Designing a minibinder for a bacterial pyrophosphokinase

A glutamate juts from a helix of the bacterial enzyme 2-amino-4-hydroxy-6-hydroxymethyldihydropteridine pyrophosphokinase, near a strand bearing valines and an arginine. This surface is the target of an 85-residue minibinder. All structures and changes in binding described here come from computational prediction, and none is measured.

Target sequence: MISREAGPQLAYLSIGSNLGDRLALCTEALAQLDATPGISVVRVSSFYETEPVDLRDQPWFLNAAVKIVTRLDPHALLDELQRIEALFGRDRRIPKGPRTLDLDLLLYGDRRASSPMLEVPHPRMHLRRFVLVPLSEIAADLRHPLLGRTIGELLDALPSRERVHPFRPPCEPAGEPPKKRQLSTCGG

Starting binder: MAIVVESSSNPREVAEEAKKYIEEKFKELGEDVEIKATIYYYEGSPRIFIQVYSSSGDFHLLNLEPSSDGTFEVSFRRFLEELEQ

Structure prediction before any mutation:
């Protein structure tokens, strides 16, 4: 049956970066995502600063959750996410280290698929505070189609071990004169 | 190259003007909005990332970037045209 494929589907993504200018990379990736035919960004969480799990001494990640509307099927959507990652992830100045950009598909409607080429819901999303904290900001009442619990309930069930806190970009560095060239963000 | 007056190409001032205009346009529709503006630099150029949350539940994502002359006028005008739709 094909009747609903003509309508748009809701999907949720995780976006992250811990290499270079994390905020600029994530923000440019969101712009690229929204400009992709068949994809519209309809919600973006705040950015969160999250502690790296494995490699110590790496910069912390910026992470956010993204809600989109898409007419792409899940495989085509994954292809576009990989294309966007490639636009930003091929900076070889820090090989083997931090990732410049990650885009992960978390949920595609209530679809359940587990194959080598497609896993939705994302198999580990419910185990990761860096996913659930931003996602609960924009979709706390959304039910996980496999686990049957809301995103808020899944977050409440996690231990508070991983550090995840709202990102507060500096408007101006303390004790330094204003810089002529700089990344500038003022949270609003 | 002529020195561009920083106030005319200042991304903070452009972001504030954009916020005011968006608020006015949605107020004409009887809606309140929450606006989040993020200023950042990409490849040496300032960018302004604007998220608009309306009281009706609509969301708009807008990017402003400078032209070769350092001003945001072209992208701001394009943004205004999109908002009118």
């Amino acid at each position: 049956m094909i009747s609903r494929e003509a309508g748009p589907q809701l999907a949720y993504l995780s976006i992250g970066s811990n290499l270079g200018d994390r905020l600029a990379l994530c923000t440019e990736a969101l712009a690229q995502l929204d400009a992709t035919p068949g994809i519209s960004v309809v919600r973006v969480s705040s950015f969160y600063e999250t502690e790296p799990v494995d490699l110590r001494d790496q910069p912390w990640f910026l992470n956010a959750a993204v809600k989109i509307v898409t007419r792409l099927d899940p495989h085509a959507l994954l292809d576009e996410l990989q294309r966007i990652e490639a636009l930003f992830g091929r900076d070889r100045r820090i090989p083997k280290g931090p990732r410049t950009l990650d885009l992960d598909l978390l949920l595609y409607g209530d679809r359940r698929a587990s194959s080598p080429m497609l896993e939705v819901p994302h198999p580990r999303m419910h185990l990761r505070r860096f996913v659930l904290v931003p996602l609960s900001e924009i979709a706390a009442d959304l039910r996980h189609p496999l686990l049957g619990r809301t995103i808020g309930e899944l977050l409440d069930a996690l231990p508070s071990r991983e550090r995840v806190h709202p990102f507060r970009p500096p408007c101006e560095p303390a004790g330094e004169p204003p810089k002529k060239r700089q990344l500038s963000t003022c949270g609003g | 190259m002529a020195i561009v007056v920083e106030s005319s190409s200042n991304p903070r001032e452009v972001a504030e003007e954009a916020k005011k205009y968006i608020e006015e346009k949605f107020k004409e529709l009887g809606e309140d909005v929450e606006i989040k503006a993020t200023i950042y630099y990409y490849e040496g150029s300032p960018r302004i990332f604007i998220q608009v949350y309306s009281s009706s539940g609509d969301f708009h994502l807008l990017n402003l970037e400078p032209s070769s002359d350092g001003t945001f006028e072209v992208s701001f005008r394009r943004f205004l045209e999109e908002l009118e739709q």

The binder initially lays Tyr40, Tyr42, Arg47 and Phe49 against the target's helix, which includes that glutamate, Glu28. Its Tyr53, Phe59 and Leu61 meet the target's strand from Val41 to Val44. Each mutant is made from the best design so far, the incumbent, and compared with it.

1. What does R47K do on the binder's second strand? It is predicted to be beneficial. Lysine keeps the salt bridge that arginine makes with the target's Glu28, and the pose shifts. The new placement may suit the interface better, though the bridge alone does not explain the gain. This mutant becomes the incumbent.

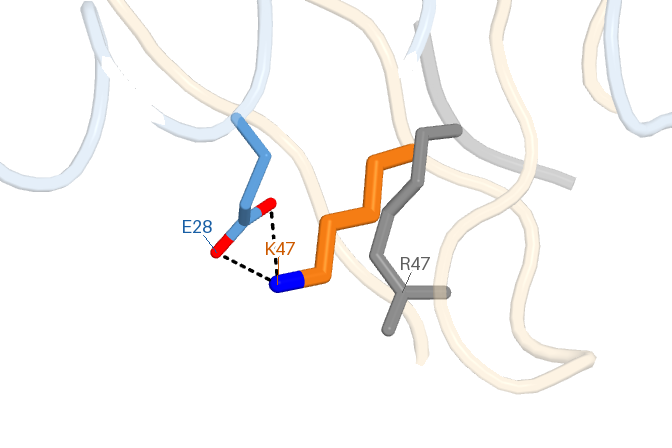
R47K beside the target's Glu28, with the old side chain gray, the new one orange and target residues blue. Throughout, dashed lines are the polar contacts of just the one model drawn; the description keeps to bonds found in a majority of the models.

2. Does D32K, a charge reversal in a binder loop, matter? The prediction is neutral. Neither aspartate nor lysine makes a lasting contact with the target, which probably explains the indifference. The incumbent stays.

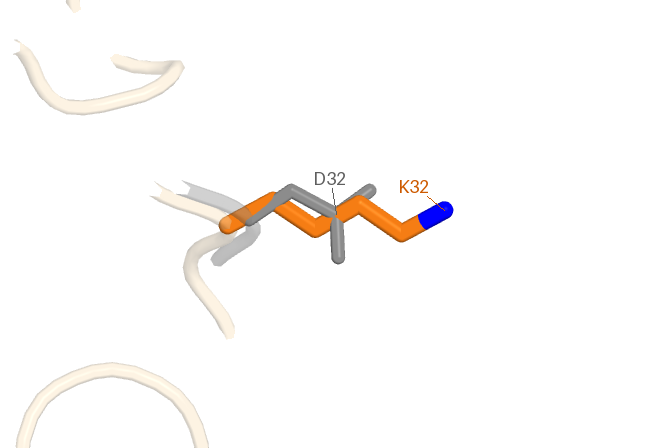
D32K, with no target residue near enough to draw.

3. How does F59Q fare on the third strand? It is predicted to be strongly deleterious. The binder's Phe59 rests on the target's Val41, Val42 and Arg43, and with glutamine no reliable pose emerges. A neutral amide presumably offers too little in exchange for the ring's packing.

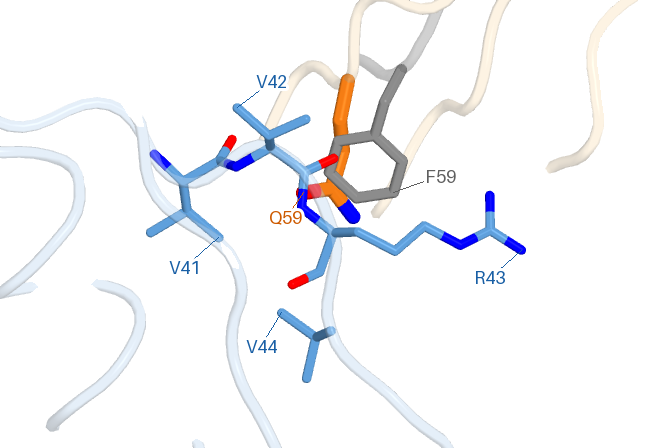
F59Q near the target's Val41, Val42, Arg43 and Val44.

4. And F59M, which puts a flexible nonpolar chain there? This too is predicted to be very harmful. The mutant cannot be placed with confidence, so hydrophobicity alone seems insufficient to replace the ring against the target's strand.

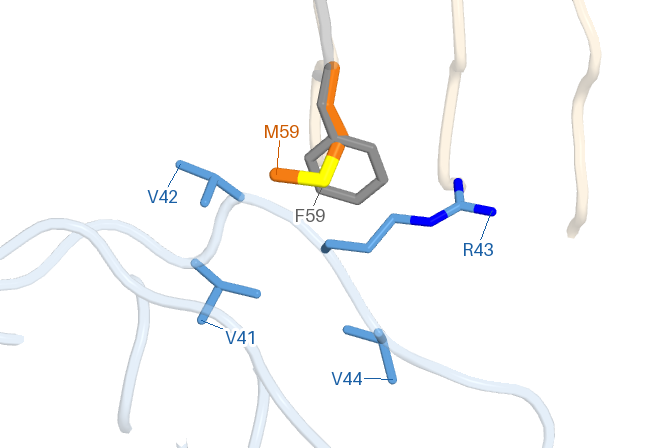
F59M overlaid on the incumbent's pose, by the target's Val41 to Val44.

5. What follows from R12E, on the binder's second helix? A strongly deleterious effect is predicted. The binder's Arg12 lies near the like-charged Lys179 of the target, so an acid might seem welcome, yet the pose becomes uncertain. That contact does not explain the result, although the same target loop also carries the acidic Glu172 and Glu176, which could repel a glutamate.

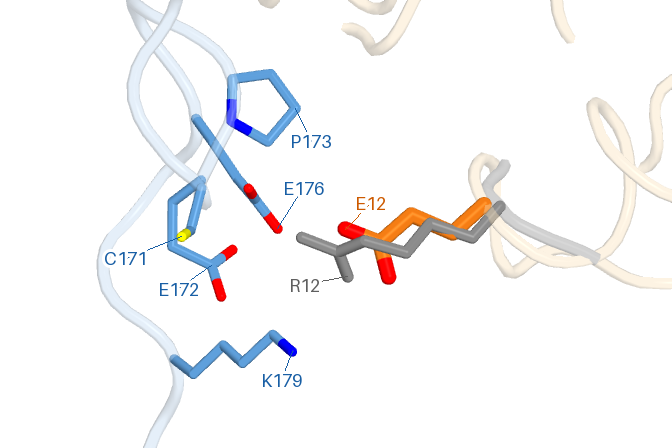
R12E overlaid on the incumbent's pose, near the target's Cys171, Glu172, Pro173, Glu176 and Lys179.

6. Where does F59I leave the design? The substitution is predicted to be severely harmful, with no dependable pose. Isoleucine generally suits strands, but its branched shape may not reproduce the flat ring's fit against the target's Val41, Val42 and Arg43.

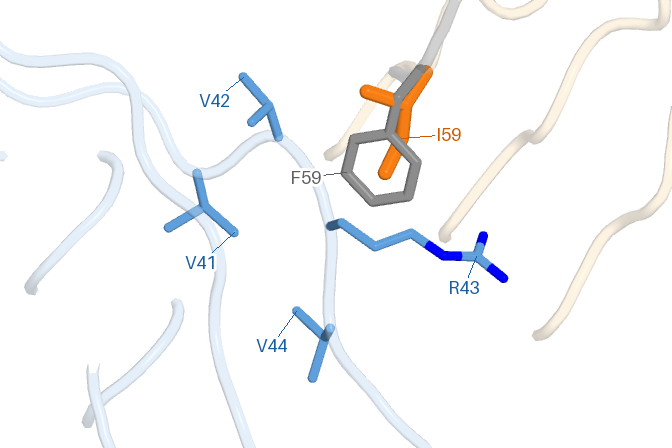
F59I overlaid on the incumbent's pose, by the target's Val41 to Val44.

7. What is the effect of Y40Q, on the first strand? It is predicted to be highly deleterious. The binder's Tyr40 lies against the target's Ala24, Thr27 and Glu28 and hydrogen-bonds to Glu28. Glutamine can also donate a hydrogen bond, but the mutant finds no convincing pose, suggesting that the ring's breadth or reach matters.

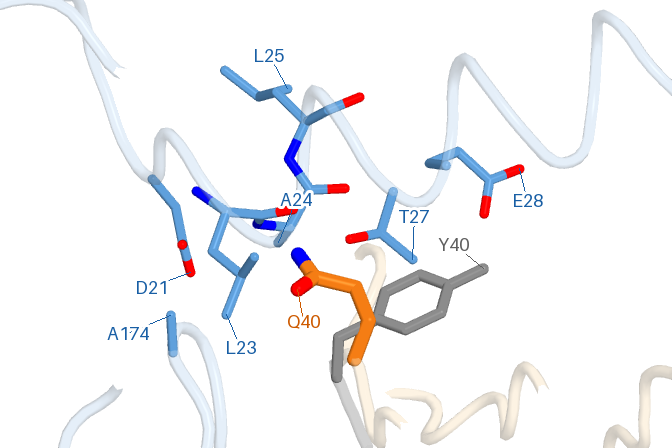
Y40Q overlaid on the incumbent's pose, with target residues including Ala24, Thr27 and Glu28.

8. How does the second strand take F49M? The substitution is predicted to be strongly beneficial. Phenylalanine touches the target's Thr27 and Leu30, while methionine keeps these and reaches Ala31. The binder's Tyr42 also gains contact with the target's Leu25. A flexible chain probably follows the helix surface better than a rigid ring. The incumbent now carries R47K+F49M.

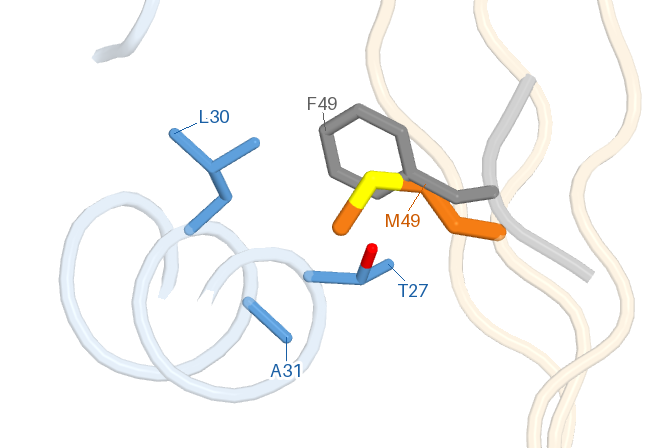
F49M against the target's Thr27, Leu30 and Ala31.

9. What comes of M49I+L61N+N63V? The combination is predicted to be very harmful, and no trustworthy pose remains. It replaces the binder's Met49 on the helix, its Leu61 against the target's Asp34 and Val41, and its Asn63, which only grazes the target's Ala31. Disturbed packing is a plausible cause, but no single substitution can be blamed.

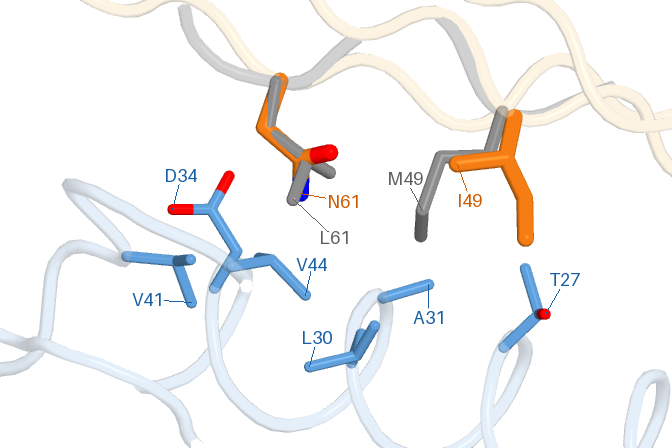
L61N and M49I overlaid on the incumbent's pose, near the target's Thr27, Leu30, Ala31, Asp34, Val41 and Val44.

10. What about R12K+Y53E+L61G? The prediction is strongly deleterious, again without a reliable pose. In this incumbent, Arg12 just brushes the target's Glu172, and lysine preserves its charge. The binder's Tyr53, however, leans on the target's Arg43 and hydrogen-bonds to the Val44 backbone, while glycine strips position 61 of its side chain. These losses along the target's strand may add up.

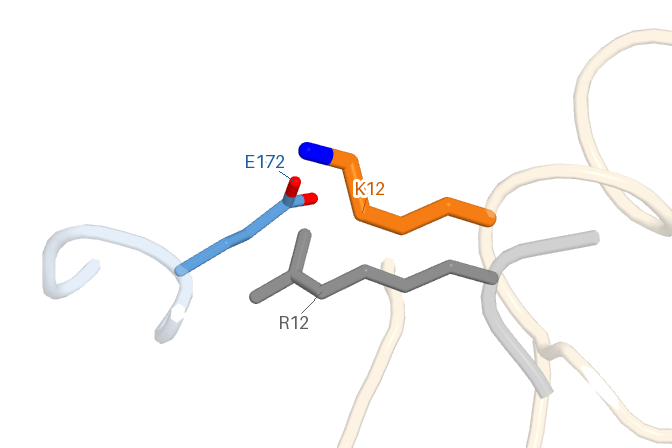
R12K near the target's Glu172.

11. What changes with N63F, on the third strand? It is predicted to be harmless but no real help. Where asparagine skims the target's Ala31, phenylalanine settles on Leu30 and Ala31. Meanwhile the binder's Met49 loses Ala31, and its Tyr53 loses the hydrogen bond to the target's Val44. Gains and losses appear to cancel, and the substitution is not kept.

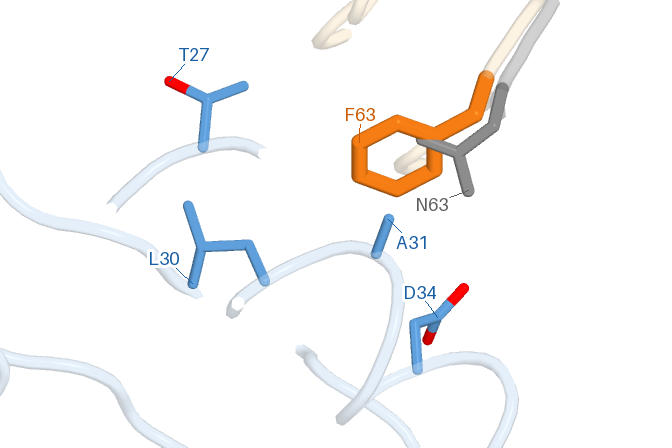
N63F beside the target's Thr27, Leu30, Ala31 and Asp34.

12. How does Y41W+F59R+L61M compare? It is predicted to be highly deleterious. The pose shifts, and the binder's Trp41 meets the target's Gln182, whereas tyrosine lightly touches Asp21 and Ala24. Arg59 retains only the target's Arg43, Met61 retains only Val41, and Met49 loses Ala31. Thinner packing and an arginine facing another arginine could both contribute.

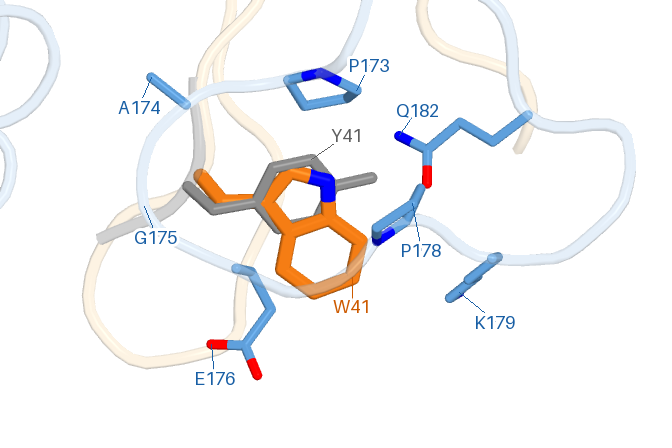
Y41W by the target loop that includes Pro173, Glu176 and Gln182.

13. What happens with R12H+Y42F+F59M? The set is predicted to be harmful. In a shifted pose, the binder's His12 touches the target's Leu183, and Phe42 keeps tyrosine's contacts with Leu25, Glu28 and Phe88. Met59 holds the target's Val42 and Arg43 but not Val41, and the binder's Tyr53 loses both its Arg43 packing and its bond to Val44. A looser hold on that strand may explain the decline.

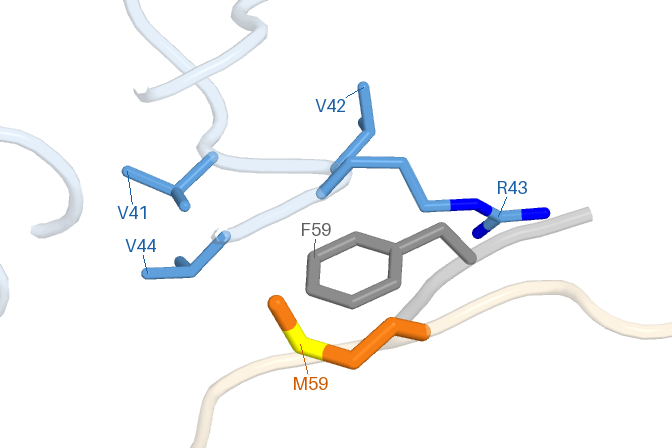
F59M near the target's Val41, Val42, Arg43 and Val44.

14. What is the verdict on R12Q+Y40M+Q51S? A severely harmful effect is predicted, with the pose left uncertain. The binder's Arg12 and Gln51 make only glancing contact with the target's Glu172 and Val44, respectively. Losing the Tyr40 ring and its hydrogen bond to the target's Glu28 is the likeliest cause, in line with Y40Q, though it is not isolated here.

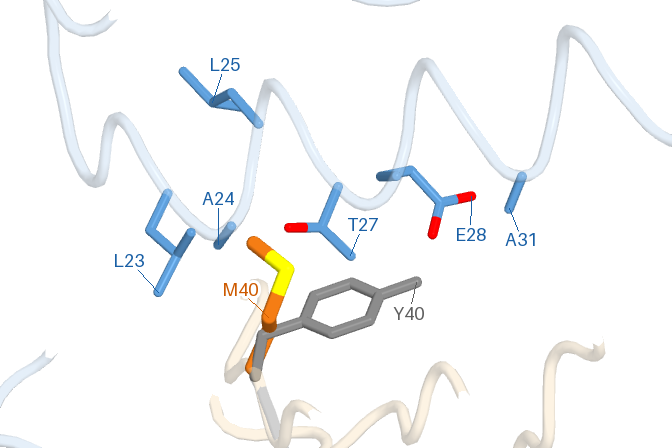
Y40M overlaid on the incumbent's pose, with target residues including Ala24, Thr27 and Glu28.

15. What does L61Q do by itself? It is predicted to be strongly deleterious. The binder's Leu61 sits against the target's Asp34 and Val41, and glutamine yields no dependable pose. A polar amide probably makes a poor partner for the valine's nonpolar surface.

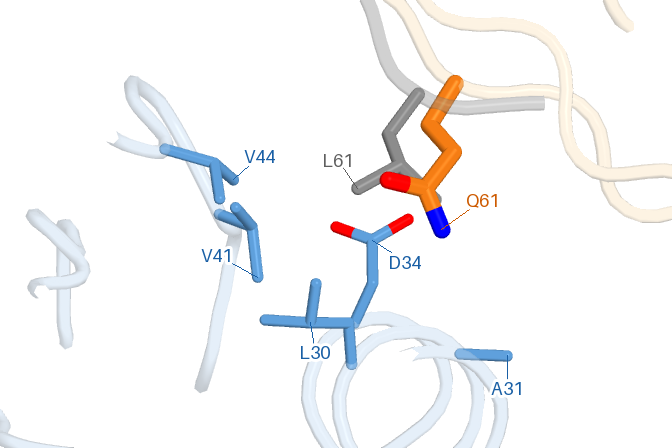
L61Q overlaid on the incumbent's pose, near the target's Leu30, Ala31, Asp34, Val41 and Val44.

16. How does F59E+L61V+N63F turn out? Together they are predicted to be beneficial. The binder's Glu59 gives up the target's Val41, keeps Val42 and Arg43, and forms salt bridges with Arg43 and Lys67. Val61 trades the target's Asp34 for Val42 while keeping Val41, and Phe63 covers Leu30, Ala31 and Asp34. The binder's Gln51 gains a hydrogen bond to the target's Val44 backbone, although Tyr42 loses Leu25 and Met49 loses Leu30 and Ala31. Charge pairing may repay the loss of the ring at 59 while its neighbors cover the nonpolar surface, but the credit belongs to the set. This mutant becomes the incumbent.

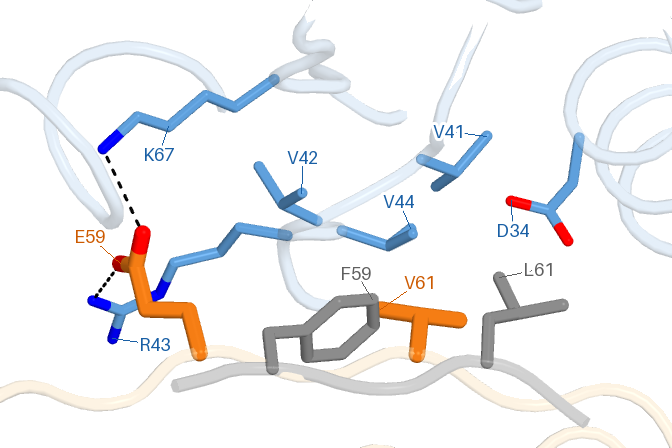
F59E and L61V by the target's Asp34, Val41, Val42, Arg43, Val44 and Lys67.

The best design overall carries R47K+F49M+F59E+L61V+N63F. It is predicted to bind far better than the starting design, with a confidently modelled interface.

Final binder: MAIVVESSSNPREVAEEAKKYIEEKFKELGEDVEIKATIYYYEGSPKIMIQVYSSSGDEHVLFLEPSSDGTFEVSFRRFLEELEQ

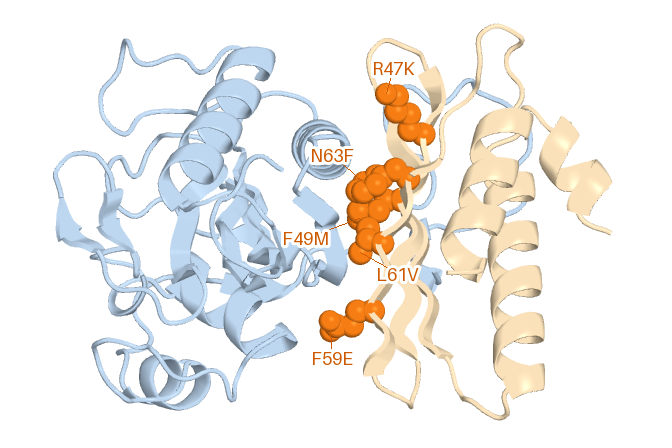
The final complex, with the target pale blue, the binder pale orange and side chains that differ from the start as orange spheres.

Along the target's helix, the predictions favor a tyrosine at binder position 40, packing and hydrogen-bonding to Glu28, with an aromatic ring at 42 and lysine at 47 around the same glutamate. A flexible methionine at 49 suits the surface by the target's Thr27.

Along the target's strand, they favor a nonpolar residue at binder position 61 against Val41. Position 59 does well with phenylalanine, or better with glutamate facing the target's Arg43 and Lys67 when Val61 and Phe63 accompany it. The binder's Gln51 and Tyr53 complete this edge, and its Arg12 ends up paired with Glu176 in the target's loop.

The predictions argue against glutamine at binder positions 40, 59 or 61, a lone swap to methionine or isoleucine at 59, and glutamate at 12. Added contacts, as with N63F alone, need not help when neighboring residues lose theirs.